# Mutating a minibinder against leucine-rich repeat-containing protein 51

The target was leucine-rich repeat-containing protein 51 from Saprolegniaceae, or possibly one domain of it.

Target sequence: MNLNSILDIVKEDPISGRKRLTTDDAGKVVHKKTAAKIVGGEVYTPPVSIRLNDNGLTSVDDLDAALSGVFEDPTRLQWIDLSGNAIAQLPKTVFARYTQLSTLHLHANKLCAYADIDALFCLVHLRQLTLHGNPVDEKKHYRVYTIYHMPSLVQLDYSTITQCERERSETWAVTYRKQLAIRRGEQVDDM

Starting minibinder: MEVLKKLRIYFNFPGEDEEVEIIIYIFKNGFYVEYKNDIYYADNLEDLMIMIRLLIRIFDSLLR

Predicted complex (target, then binder):
């Protein structure tokens, strides 16, 4: 889940009233006074993880903006859980600032294209990834493609990536690279 | 009063094993945020984001 997706939800699903705070109007006053006090002098250690799983999110287009509004330094996040939502695509740059991520859960969403996996290649320190339970996991080369392009991973879909699997992905990639070079009009040297 | 959507958010601070939970209730004209049995109100998304940011810092401050 992305906190900016709250705005999208509100726009699409109108309605009902609101509830006052349990103690008094101090909720609004407290957040103003507390903000001045905390921001004015205290050392802050940002959170390292956020779980947004199972929230019915449909989009993460504004994830960076939402996390920046909520956390002072969201680039320190090491773990994001977005599993169990209805996310249909990943913008190419959505995770580009989150270079400290070691764990990302995206399982049980609606991601359907290799382009969604490509959006994760900027995560050069990512060690654990889940994408199972998305339509993209039904693609013929899903696992070898992901393993080949993400050398930092040690676990994909809760399954440890073995050295044998890494070697197979390199063998698979020989053909893939030749096909890619042919599409770009480059000369392929077989020796 | 009718809740349109309910969102659950969990986060951890460095060195803490226990997750902090924030629950956001979305209404037609506003948001309630529940944190440890306290309920806070925001009338728009901007105020909601500010409030959540402040709640996170209050929690960190109390752990020191």
């Amino acid at each position: 889940m992305n906190l900016n997706s709250i705005l999208d939800i509100v726009k699409e699903d109108p309605i009902s009233g609101r509830k006052r705070l349990t103690t008094d109007d101090a909720g609004k006053v407290v957040h103003k006074k507390t903000a001045a006090k905390i921001v004015g002098g205290e050392v802050y250690t940002p959170p390292v993880s956020i779980r947004l799983n199972d929230n019915g999110l449909t989009s993460v287009d504004d994830l960076d903006a939402a996390l920046s509004g909520v956390f002072e330094d969201p680039t320190r996040l090491q773990w994001i859980d977005l599993s169990g939502n209805a996310i249909a695509q990943l913008p190419k740059t959505v995770f580009a600032r989150y270079t400290q991520l070691s764990t990302l859960h995206l399982h049980a969403n609606k991601l359907c294209a290799y382009a969604d996996i490509d959006a994760l290649f900027c995560l050069v320190h990512l060690r654990q990834l889940t994408l199972h339970g998305n339509p993209v996991d039904e693609k013929k080369h899903y696992r070898v493609y992901t393993i080949y392009h993400m050398p930092s991973l040690v676990q994909l879909d809760y399954s440890t990536i073995t050295q044998c699997e890494r070697e197979r992905s390199e063998t698979w990639a020989v053909t893939y690279r030749k096909q890619l070079a042919i599409r770009r009009g480059e000369q392929v040297d077989d020796m | 009063m009718e809740v349109l959507k309910k969102l659950r958010i969990y986060f951890n601070f460095p060195g803490e094993d226990e997750e902090v939970e924030i629950i956001i209730y979305i209404f037609k004209n506003g948001f309630y945020v529940e944190y440890k049995n306290d309920i806070y109100y925001a009338d728009n998304l901007e105020d909601l984001m500010i409030m959540i940011r402040l709640l996170i810092r209050i929690f960190d401050s109390l752990l020191r």

Every structure and every verdict on binding here came from computation, with nothing measured at the bench.

Mutant 1. We begin with L7I, on the binder's first strand, where the leucine rested against target N55. Compared with the starting design, our baseline, the modelled interface was essentially unchanged. Isoleucine also met N55, though the pose shifted and binder Y40 left target L21. One aliphatic side chain apparently served as well as the other, and the baseline stayed.

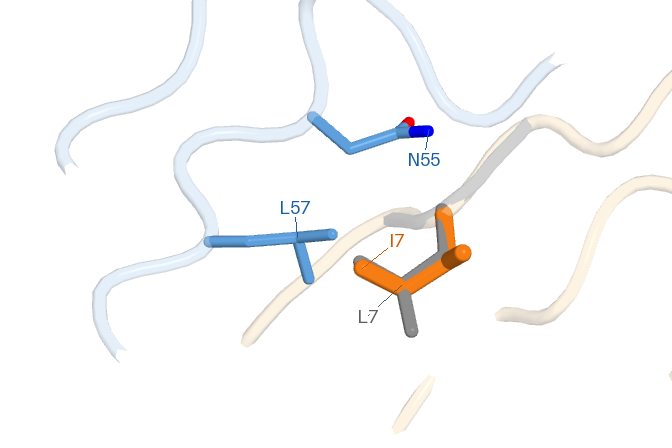
L7I near target N55 and L57, with the old binder laid onto the new pose, the old side chain gray, the new one orange and target residues blue. The close-ups each come from a single predicted structure, whose polar contacts are dashed; the discussion ignores those that don't recur across predictions.

Mutant 2. Next came R8N, L48Q and R64P together. Binder R8 hydrogen-bonded through its backbone to target N55, helical L48 had no lasting target contact, and terminal R64 hydrogen-bonded to the backbone of target V43. The result was a large predicted loss, and the mutant was dropped. It could not be placed reliably on the target, so there were no new contacts to read. A polar glutamine may have disturbed the binder's core, but no single mutation could be blamed.

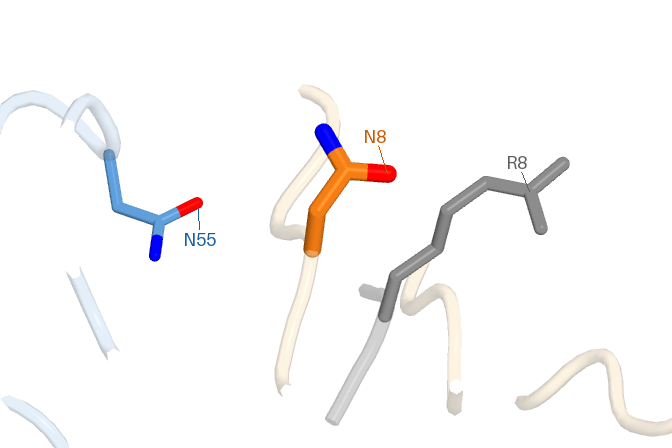
R8N beside target N55.

Mutant 3. K28E reversed a charge in a binder loop that made no regular contact with the target. Predicted binding hardly moved. The pose shifted, but glutamate found no partner either, suggesting that charge mattered little here. We kept the baseline.

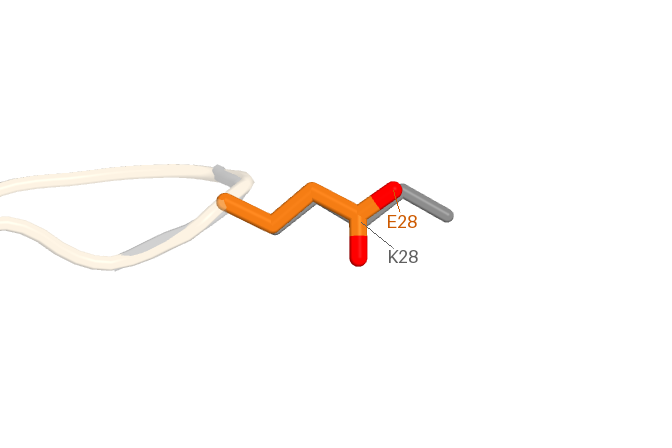
K28E, with the old binder laid onto the new pose and no target residue close enough to draw.

Mutant 4. This one combined M1R, K5I and Y32G. Binder M1 lay clear of the target, K5 on the first strand grazed target N55 and G56, and Y32 on the third grazed target R18. The modelled interface deteriorated, so none was retained. In the shifted pose, none of the new residues held a target contact. Glycine may have weakened the binder's sheet, although the mutations were not tested separately.

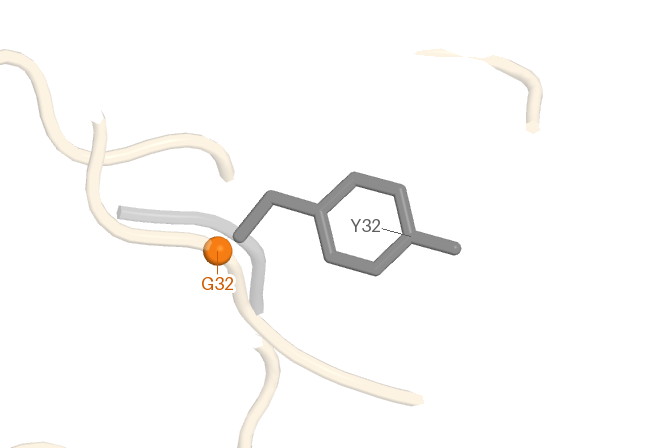
Y32G, with the old binder laid onto the new pose and no target residue within drawing range.

Mutant 5. D60G removed an aspartate from the binder's helix, where it brushed target Y44 and T45. This was a better predicted binder, and it became the baseline. Glycine only skimmed target V43, Y44 and T45, but the pose adjusted and binder F13 reached target P46. Since glycine has no side chain to offer, the benefit probably came from removing a carboxylate that was poorly suited to this loop, near acidic target E42.

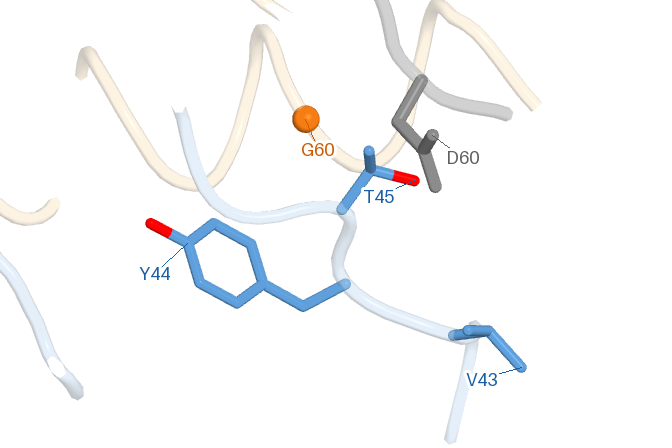
D60G alongside target V43, Y44 and T45.

Mutant 6. Here we had L7F, E19F and I50T. Binder L7 lay against target N55, the loop residue E19 leaned on target R51 and formed a salt bridge with it, and helical I50 had no persistent target contact. The combination was expected to hurt and was set aside. The pose moved, and F7 spread across target L52, N55 and L57, while F19 scarcely reached R51. Losing the salt bridge may have outweighed the extra packing, though either of the other mutations could have contributed.

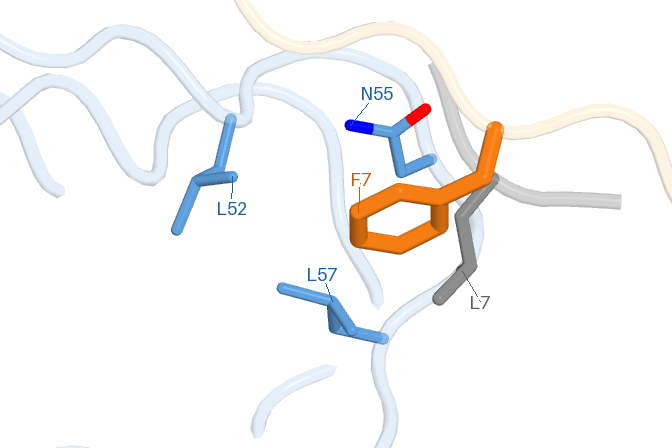
L7F with target L52, N55 and L57.

Mutant 7. L7H changed only the binder leucine beside target N55. It gave a poorer predicted binder, leaving the baseline in place. In a shifted pose, histidine kept that contact and even added a hydrogen bond to the N55 backbone. With leucine and isoleucine performing alike, the site seemed to prefer an aliphatic group, perhaps because the new bond did not repay the cost of stripping water from a polar ring.

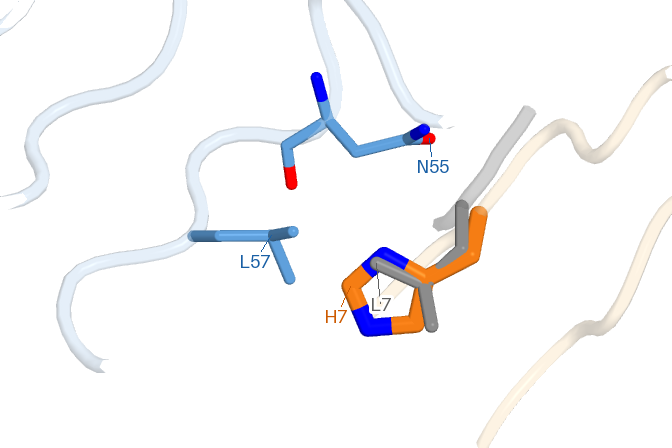
L7H near target N55 and L57.

Mutant 8. Now consider F11L, Y41R and R53M. On the binder's strands, F11 nestled against target I50 and F71, and Y41 against target R20. Helical R53 touched target V70 and hydrogen-bonded to the backbone of target S68 and G69. The modelled interface held about level, and the baseline stood. L11, R41 and M53 kept the packing partners, but the hydrogen bonds went, and binder E19 stopped lying against target R51 as the pose shifted. Preserved nonpolar contact may have been enough, unless opposing effects cancelled.

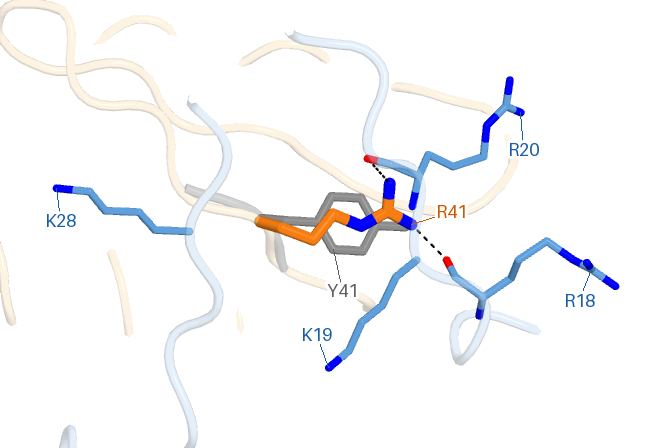
Y41R with target R18, K19, R20 and K28, the old binder laid onto the new pose.

Mutant 9. Y32K, M49G and I56F arrived together. Binder Y32 now had no consistent target contact, while on the helix M49 covered target A66, G69 and V70, and I56 met target P47, V70 and F71. There was no clear predicted gain or loss, so nothing carried forward. K32 stayed free, G49 only grazed G69, and F56 kept the isoleucine's partners. Binder Y40 picked up target V10, and binder R53 reached target F71. These additions and the larger F56 may have offset the missing methionine.

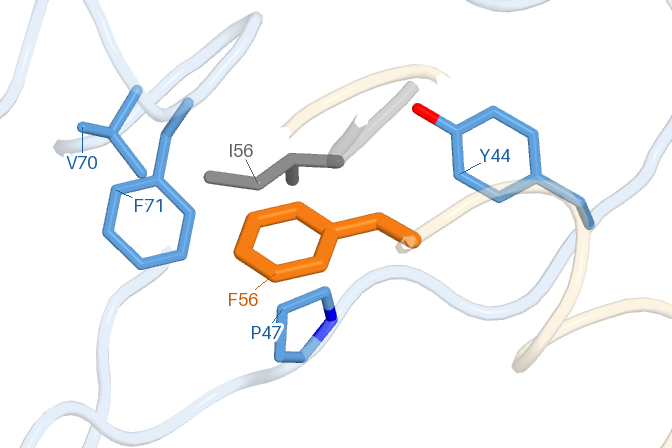
I56F among target Y44, P47, V70 and F71.

Mutant 10. G60W put the largest side chain where the binder's glycine had skimmed target V43, Y44 and T45. The modelled interface improved, giving us a new baseline. Tryptophan lay along target E42, V43 and Y44 and hydrogen-bonded to T45, although the shifted pose cost binder R53 its packing with target V70, and binder R64 its packing with V43. A broad, uncharged ring with a hydrogen-bond donor probably suited this loop, covering surface that neither aspartate nor glycine could.

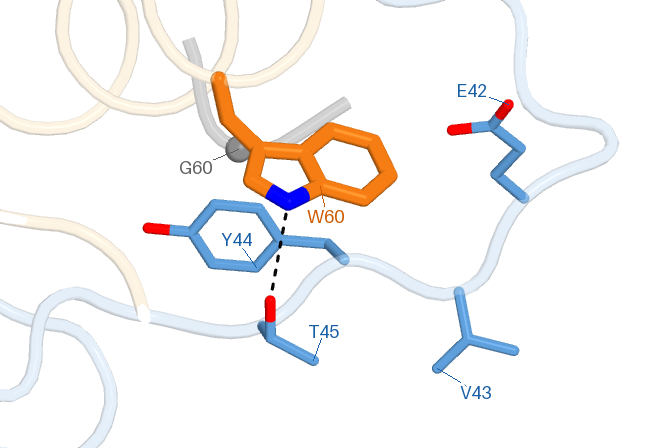
G60W against target E42, V43, Y44 and T45.

Mutant 11. A42Y enlarged a residue on the binder's fourth strand that had no stable target contact. The modelled interface deteriorated sharply, and the mutation was discarded. Tyrosine found no steady partner either, while the pose moved, bringing binder Y41 against target R18 and binder W60 against target T45. Those contacts did not explain the loss. The ring may have crowded the binder's own fold.

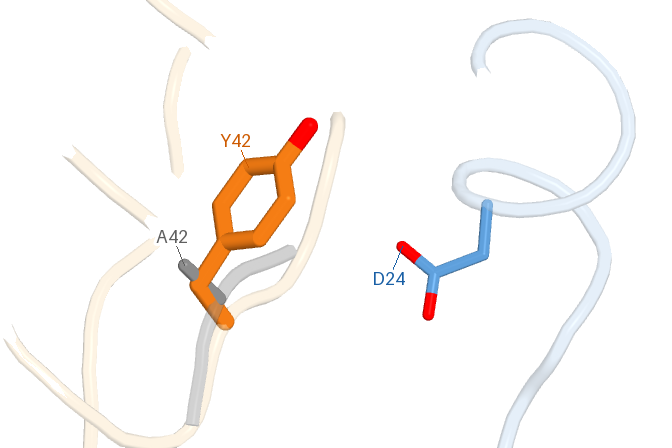
A42Y and target D24, with the old binder laid onto the new pose.

Mutant 12. F11Y added a hydroxyl to the binder's first-strand phenylalanine, which in this baseline rested on target P47. That was expected to hurt, so phenylalanine stayed. Tyrosine still met P47, while binder R53 regained target V70 and binder R64 reached target K37. The likely trouble was a polar group in the greasy neighborhood of target P47, I50 and F71, where nonpolar leucine had been tolerated as part of mutant 8.

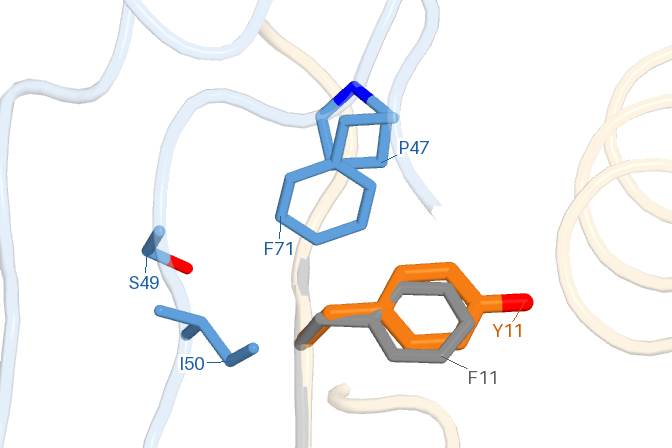
F11Y with target P47, S49, I50 and F71.

Mutant 13. This mutant carried Y10F, M49F and L62Y. Binder Y10 paired backbone to backbone with target R51 and lay against it. On the helix, M49 touched target A66 and G69, and L62 had no regular target contact. Together they brought a predicted gain, and all three entered the baseline. F10 preserved the tyrosine's interactions, F49 covered target G69 and V70, and Y62 stayed off the interface. As the pose shifted, binder F11 gained target I50, V70 and F71, while binder I56 lost F71. Better seating on this hydrophobic patch was a plausible cause, but no mutation could claim it alone.

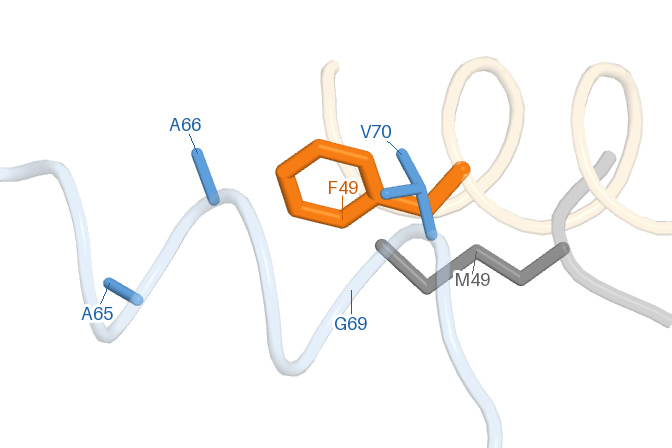
M49F beside target A65, A66, G69 and V70.

Mutant 14. I39M altered a residue on the binder's fourth strand that lightly brushed target V29, V30 and H31. The mutant was neither a better nor a poorer predicted binder, and was not adopted. The pose shifted and methionine held no target contact, suggesting that those glancing touches had contributed little.

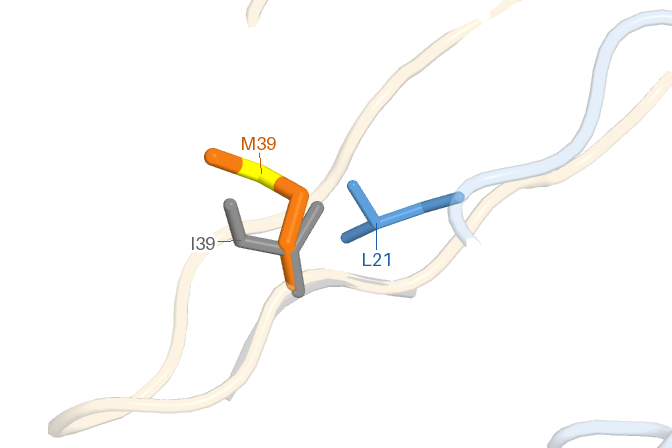
I39M and target L21, with the old binder laid onto the new pose.

Mutant 15. F49T replaced the binder's helical phenylalanine, which lay over target G69 and V70, with a small polar residue. A predicted loss followed, and phenylalanine was kept. In the shifted pose, threonine touched G69 but no longer V70. It probably covered too little of the patch, and it also favors helices less. Glycine had been tolerated here in mutant 9, but in an earlier baseline and with I56F possibly compensating.

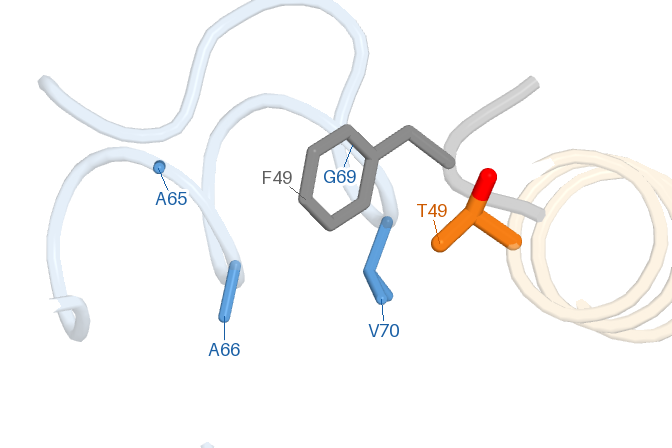
F49T beside target A65, A66, G69 and V70.

The best design overall was mutant 13, a far better predicted binder than the start, with a confidently modelled interface. It carried Y10F, M49F, L62Y and D60W, the last reached by way of glycine.

Final sequence: MEVLKKLRIFFNFPGEDEEVEIIIYIFKNGFYVEYKNDIYYADNLEDLFIMIRLLIRIFWSYLR

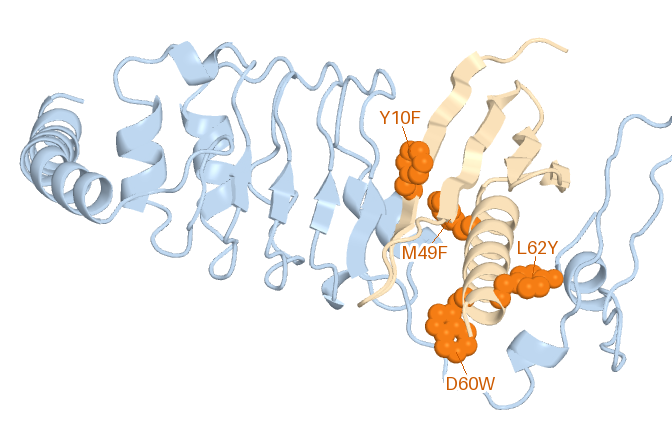
The whole final complex, with the target pale blue, the binder pale orange and side chains that differ from the start as orange spheres.

So what did this target want? The predictions favored a binder strand running along its exposed edge, with binder residues 10 and 12 pairing through their backbones with target V48, S49 and R51. Along that strand they favored an aliphatic residue at binder position 7, beside target N55, and a nonpolar one at 11, facing target P47, I50, V70 and F71.

On the binder's helix, they favored phenylalanine over threonine at 49, above target G69 and V70, and tryptophan at 60, along target E42 to T45. Binder I9, F13, P14, I52 and I56 supplied further nonpolar contact, and salt bridges joined binder E19 to target R51 and binder R57 to target E72, though none of these residues was tested alone.

The predictions argued against histidine at binder position 7, tyrosine at 11 and aspartate at 60, and most strongly, among single mutations, against a bulky tyrosine at 42, even though that position had no steady hold on the target.